Substitutions in a nanobody against a Paenibacillus carbonate dehydratase

The starting design is a 116-residue nanobody modelled against a carbonate dehydratase from an unclassified Paenibacillus.

Target sequence: MMDMRQQKKVLLLTGLHHEMEPEIYEVIPIKPDSMVTLRVAGPLIAHRYGDLMRTILLLVYGQDIEEIYVVGVHERHYITDDTPTLYDHLHKNVELRDKMQIINYLLSSNQIDFPNMSLQEWLSDGKSVQESVQQSVDMLSNHPLVPSDVRIHGLFLNEDREIVELG

Starting nanobody: QVQLVESGGGLVQPRGSLRLSCAASGFTLSEYETSWYRQAPGKEREMVSTIFPVTGRTNYSDSVKGRFTISRDNAKNTVYLHMNSLKPEDTAVYYCNAKTRRMNPWGQGTQVTVSS

Co-folded model of the target and the binder:
Amino acid sequence: MMDMRQQKKVLLLTGLHHEMEPEIYEVIPIKPDSMVTLRVAGPLIAHRYGDLMRTILLLVYGQDIEEIYVVGVHERHYITDDTPTLYDHLHKNVELRDKMQIINYLLSSNQIDFPNMSLQEWLSDGKSVQESVQQSVDMLSNHPLVPSDVRIHGLFLNEDREIVELG
Amino acid sequence: QVQLVESGGGLVQPRGSLRLSCAASGFTLSEYETSWYRQAPGKEREMVSTIFPVTGRTNYSDSVKGRFTISRDNAKNTVYLHMNSLKPEDTAVYYCNAKTRRMNPWGQGTQVTVSS
């Protein structure tokens, strides 16, 4: 057995931005380097039984996670207002339009292997960070394999740099 | 094992005040979203106030905003509902609830009666 006193009983699920904001450090009592951190788009758990949820479950059971923080930061704090969405960027490329149409059809189908959403929704262009945090909290809280004694907290830093707690 | 016990209800005159208590055992109340609900006869249970675990922020229904205050005493593992300026329409059984993922989220309730 390795003698690593790496006690990481806290999982942080957060967005693709690089820094955890100071306001969030002040309310989470555990230092970021003492957390298991996952950075994903949103942060959004889009599918109850997808690869991200599987990864979270492996971490929860493998690290005896006791708490999960889902943390989002309003887009205004890390992207410019003029940044086109990924969907818009792809749509301007004429060579991709037919492929996007086919992929949109597949993603929107009510098939077991597909998320039943539009291509735009799948790329997270139609969902705010706050909505992504709320959906991820709901996915975790209602998941049959997440242990009942694991605490799940949603935190969102809004446009005015105020922390909204989502549950 | 997990238990919430409400207390502090009673009969009070209009414009009076009461403080309700919700004491938890078997878990640490401050780690969970805690809410007061109320249910008047023949009506559905409605949210009154909530206190959040991480930030300590509070929410209130419009019907009680400005008159009621939720607070938490972590040392006593207890949440309070301070009710001021009571009205006859506040007459109800008041319940506390901790948003845990276990099967014991509610207390037995405490009756508040505001007489005319």

Numbering is sequential along each chain rather than following an antibody scheme. All structures and binding outcomes here are computer predictions, not measurements.

The nanobody's CDR2 loop lies against the target's strands, with F52, P53, V54 and T55 gathered around target E165 and R57 reaching the backbone of target I163. In CDR1, E31 and Y32 meet target R151, while R101 in CDR3 lies along the target's stretch from S141 to I152. Each round is compared with the working design, the best so far.

Round 1. What does V54W do in CDR2? Prediction: Affinity is far lower. Valine nestles among target V27, Y69, H153, L155 and E165, and its backbone hydrogen-bonds to E165. With tryptophan the nanobody cannot be placed reliably, perhaps because the site suits only a compact nonpolar group. V54 stays.

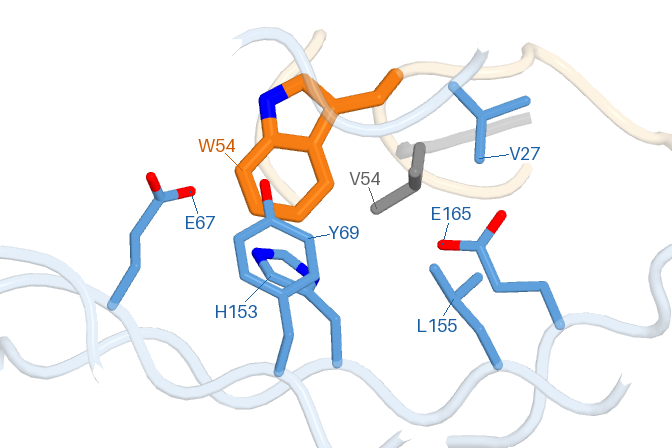
V54W is overlaid on the earlier pose near target V27, Y69, H153, L155 and E165, with the old side chain gray, the new one orange and the target's residues blue. Here and below, any dashes link polar atoms that lie close in one sampled model; the description keeps to bonds found in a majority of the models.

Round 2. How does G56L, in the same loop, fare? Prediction: The variant binds more weakly. Glycine and leucine both only graze target E165, so contacts do not explain the loss. The loop may need a backbone shape that glycine adopts more easily, and G56 is kept.

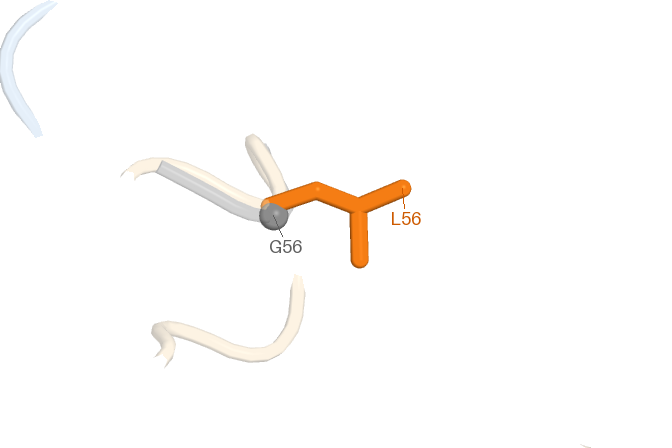
G56L is shown with no target residue close enough to draw.

Round 3. What follows from R102K in CDR3? Prediction: Affinity is about the same. Arginine brushes target S148, and lysine rests against it more fully while keeping the positive charge. The closer contact brings no clear gain, so R102 remains.

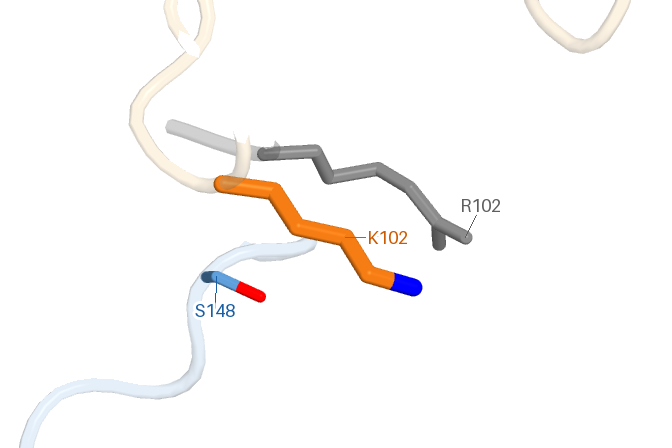
R102K is shown beside target S148.

Round 4. What is the effect of R101T in CDR3? Prediction: The substitution is unfavorable. Arginine hydrogen-bonds to the backbone of target S141, V146 and P147 and lies against S141, V146, S148 and I152. Threonine bonds instead to the backbone of S148 and V150 and packs only against S148. A short, neutral side chain probably serves this loop's carbonyl oxygens less well than a long, positive one, and it is not adopted.

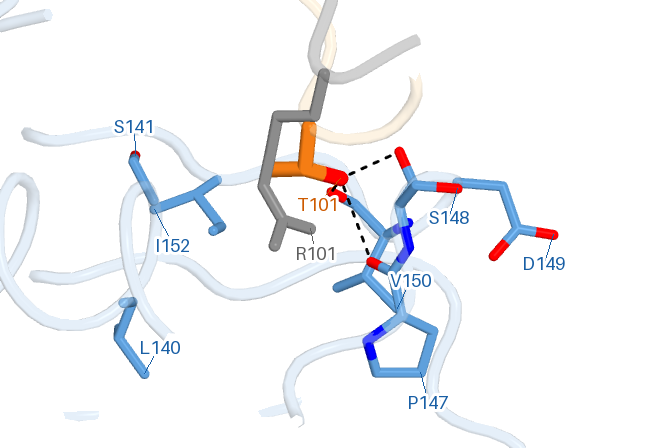
R101T is shown with target S141, P147, S148, V150 and I152.

Round 5. How does V54N compare with the working design? Prediction: Binding is much weaker, and no dependable pose emerges. Asparagine is near valine in size, but its polar amide is a poor partner for target V27, Y69 and L155. Together with tryptophan, it suggests that both size and nonpolar character matter here. Valine is retained.

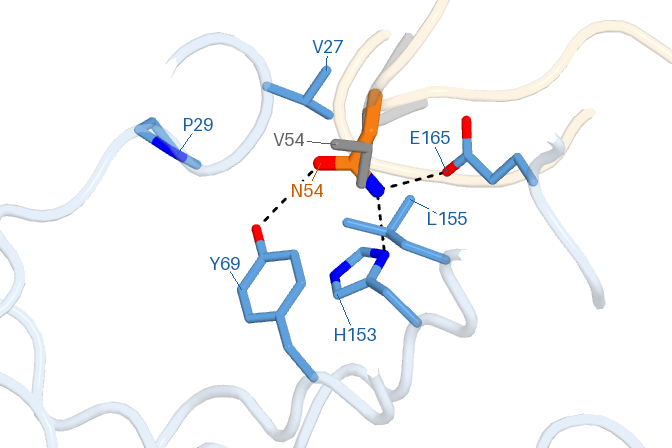
V54N is shown among target V27, Y69, H153, L155 and E165.

Round 6. What happens with R57Q in CDR2? Prediction: The nanobody binds more tightly. Arginine hydrogen-bonds to the backbone of target I163, whereas glutamine bonds to the backbone of both I163 and E165. An amide can donate and accept hydrogen bonds, which likely suits the exposed edge of this strand. R57Q joins the working design.

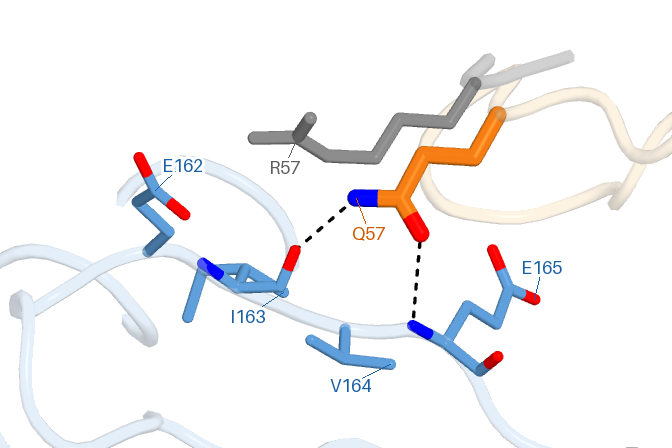
R57Q is shown alongside target I163, V164 and E165.

Round 7. What does M103D do in CDR3? Prediction: The substitution is essentially neutral. Neither methionine nor aspartate makes lasting contact with the target, which may be why so large a change in chemistry matters so little. M103 stays.

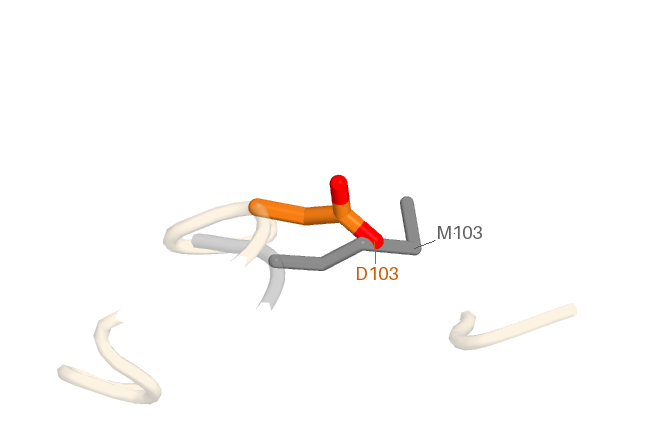
M103D is shown with no target residue within drawing range.

Round 8. How does R102K fare with Q57 in place? Prediction: Affinity is again little changed. This time both arginine and lysine sit against target S148, and the two long, positive side chains appear interchangeable. The working design keeps arginine.

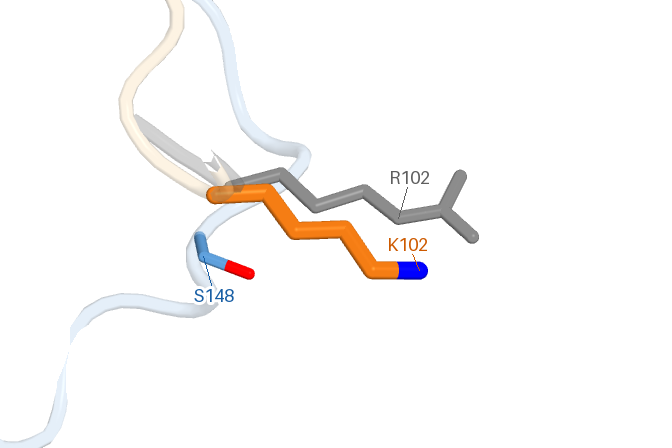
R102K is shown next to target S148.

Round 9. What comes of T100D in CDR3? Prediction: Affinity is lower. Threonine has no persistent target contact, while aspartate forms a salt bridge with target R151. However, the nanobody's R101 loses its packing against target S148. The new charge pair may shift the loop at a cost greater than its benefit, and T100 is kept.

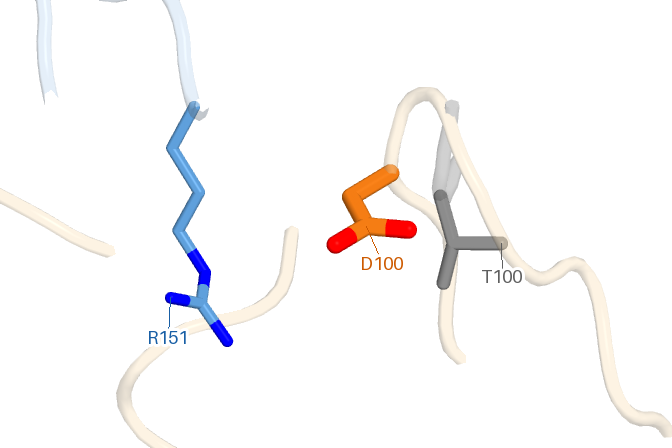
T100D is shown with target R151.

Round 10. What is the effect of T55R in CDR2? Prediction: The substitution is strongly unfavorable. Threonine packs against target E165 and hydrogen-bonds to it through both backbone and side chain. Arginine keeps the backbone bond and leans on target V27 and I163, but forms no salt bridge with E165. The side-chain bond disappears, as does the bond from the nanobody's Q57 to the I163 backbone. These losses seem to outweigh the new packing, so T55 remains.

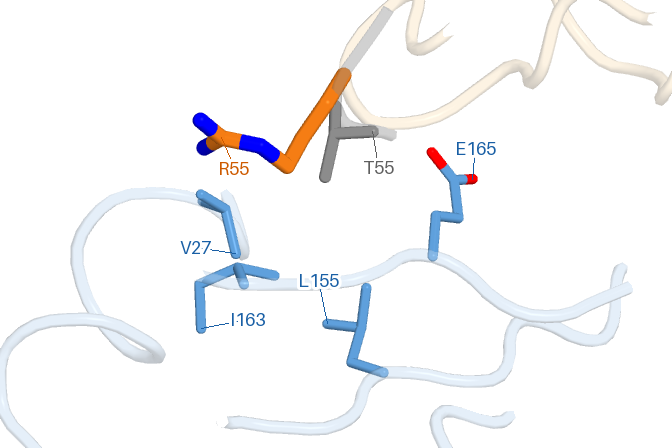
T55R is shown with target V27, L155, I163 and E165.

Round 11. How does F52N fare in CDR2? Prediction: The variant binds far more weakly. Phenylalanine rests against target E165, and with asparagine the pose is too uncertain to read contacts from. The broad ring may supply packing or loop support that a small amide cannot. F52 stays.

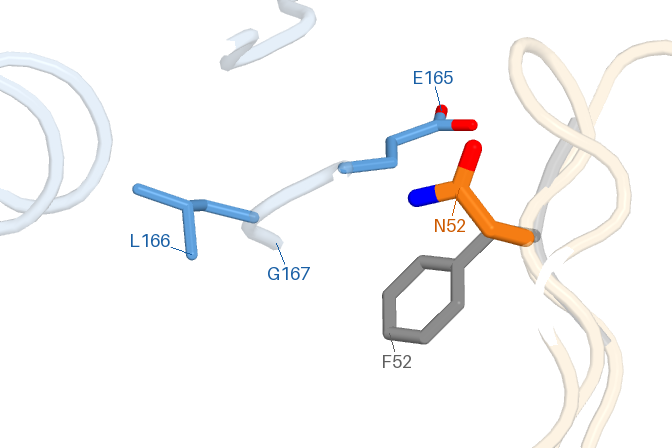
F52N is overlaid on the earlier pose near target E165, L166 and G167.

Round 12. What does T55N do in the same loop? Prediction: Affinity falls sharply. Asparagine keeps the backbone bond to target E165 and gains one to the backbone of target I163. Like arginine, though, it gives up threonine's side-chain bond and packing with E165, and the nanobody's Q57 loses its bond to I163. Both results point to a specific fit for threonine, which is retained.

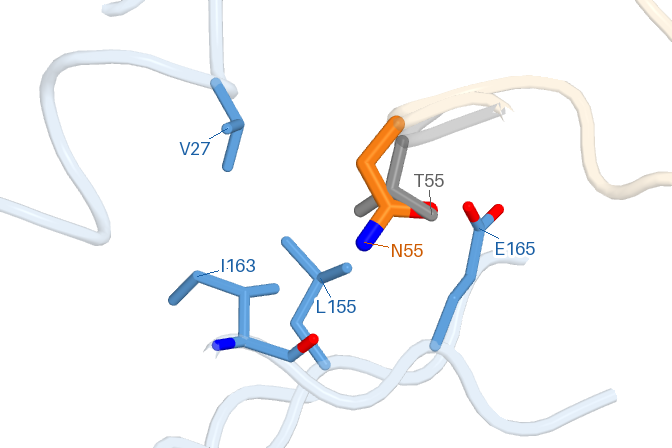
T55N is shown near target V27, L155, I163 and E165.

Round 13. What follows from P53K in CDR2? Prediction: Binding is much weaker. Proline lies against target E165, and although lysine could in principle pair with that acid, the variant yields no trustworthy pose. Proline's rigid ring may hold the loop in shape for the neighboring V54 and T55. P53 is kept.

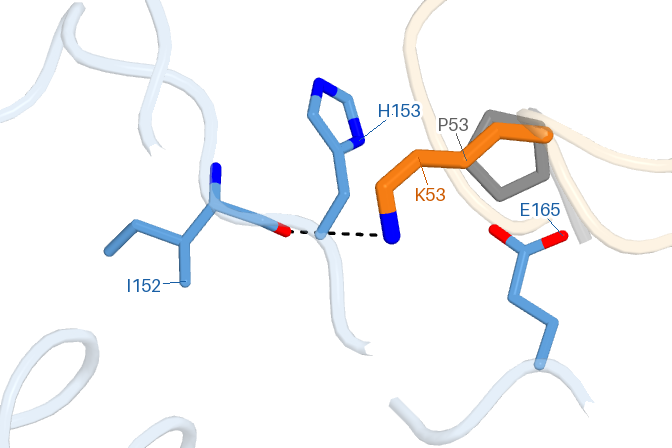
P53K is shown with target I152, H153 and E165.

Round 14. How does R101K compare in CDR3? Prediction: The substitution is favorable. In the working design, arginine hydrogen-bonds to the backbone of target S141, V146, P147 and V150 and packs against S141, V146, S148 and I152. Lysine bonds to the backbone of H143 and V146 and packs only against S148. The sparser contacts do not by themselves explain the gain. Lysine keeps the reach and charge that threonine lacks, and its smaller tip may fit the loop's carbonyls better than arginine's. R101K is carried forward.

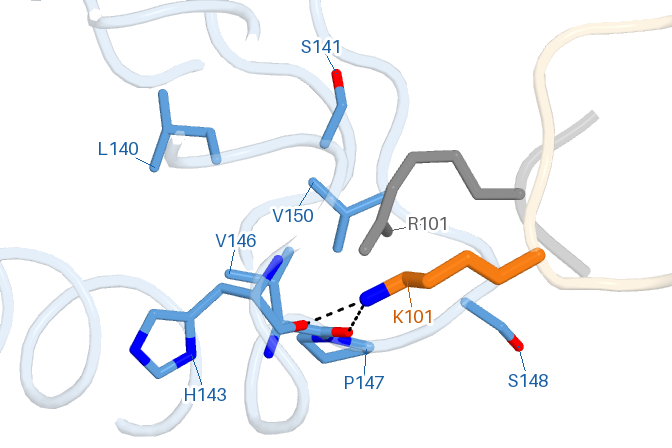
R101K is shown with target S141, H143, V146, P147 and S148.

Round 15. What happens with E31L in CDR1? Prediction: Affinity is lower. Glutamate both packs against target R151 and forms a salt bridge with it, whereas leucine keeps only the packing. The nanobody's P53 also loses contact with target H153. The missing charge pair is a likely cause, and E31 stays.

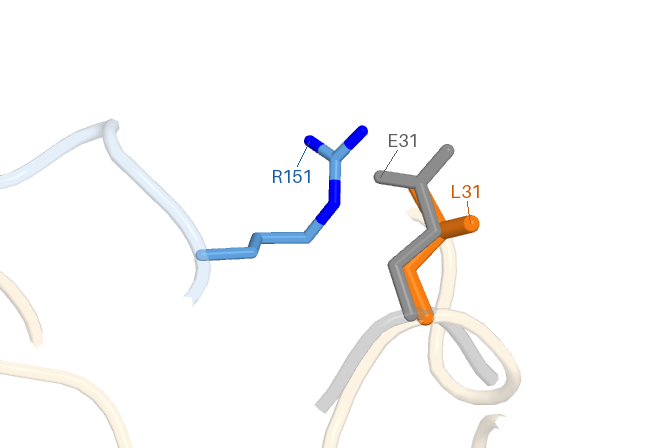
E31L is shown beside target R151.

The best design overall carries R57Q and K in place of R101. It is predicted to bind far more tightly than the starting design, with moderate confidence in the modelled interface.

Final nanobody: QVQLVESGGGLVQPRGSLRLSCAASGFTLSEYETSWYRQAPGKEREMVSTIFPVTGQTNYSDSVKGRFTISRDNAKNTVYLHMNSLKPEDTAVYYCNAKTKRMNPWGQGTQVTVSS

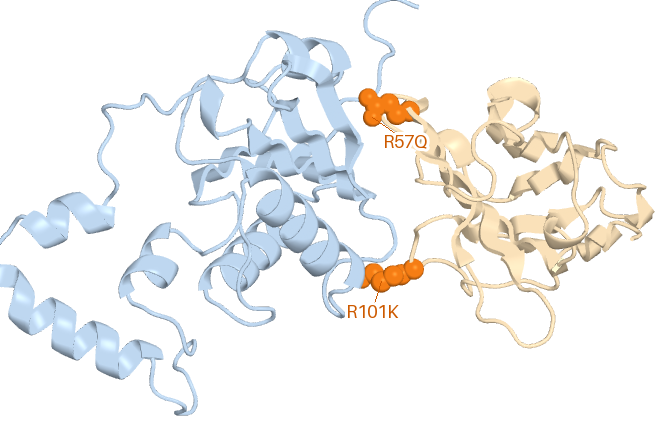
The whole final complex is shown with the target pale blue, the nanobody pale orange and the side chains that differ from the start as orange spheres.

What does this target want from a binder? The predictions favor a closely fitted CDR2 along the target's strands. That means an aromatic F52 against target E165, a rigid P53 by target H153, and a compact, nonpolar V54 among target V27, Y69, H153 and L155. The nanobody's T55 supplies a hydroxyl for E165, G56 is preferred to leucine, and Q57 offers an amide to the backbone of target I163 and E165.

Elsewhere, the predictions favor an acidic E31 paired with target R151, with Y32 packed alongside, and lysine at nanobody position 101 facing the backbone of target H143 and V146. Positions 102 and 103 tolerate the substitutions tried. The changes to avoid, on these predictions, are bulk or polarity at 54, a small amide at 52, lysine at 53, and arginine or asparagine at 55. Leucine at 31, a short neutral side chain at 101 and aspartate at 100 are also computed to be unfavorable, the last despite its new salt bridge.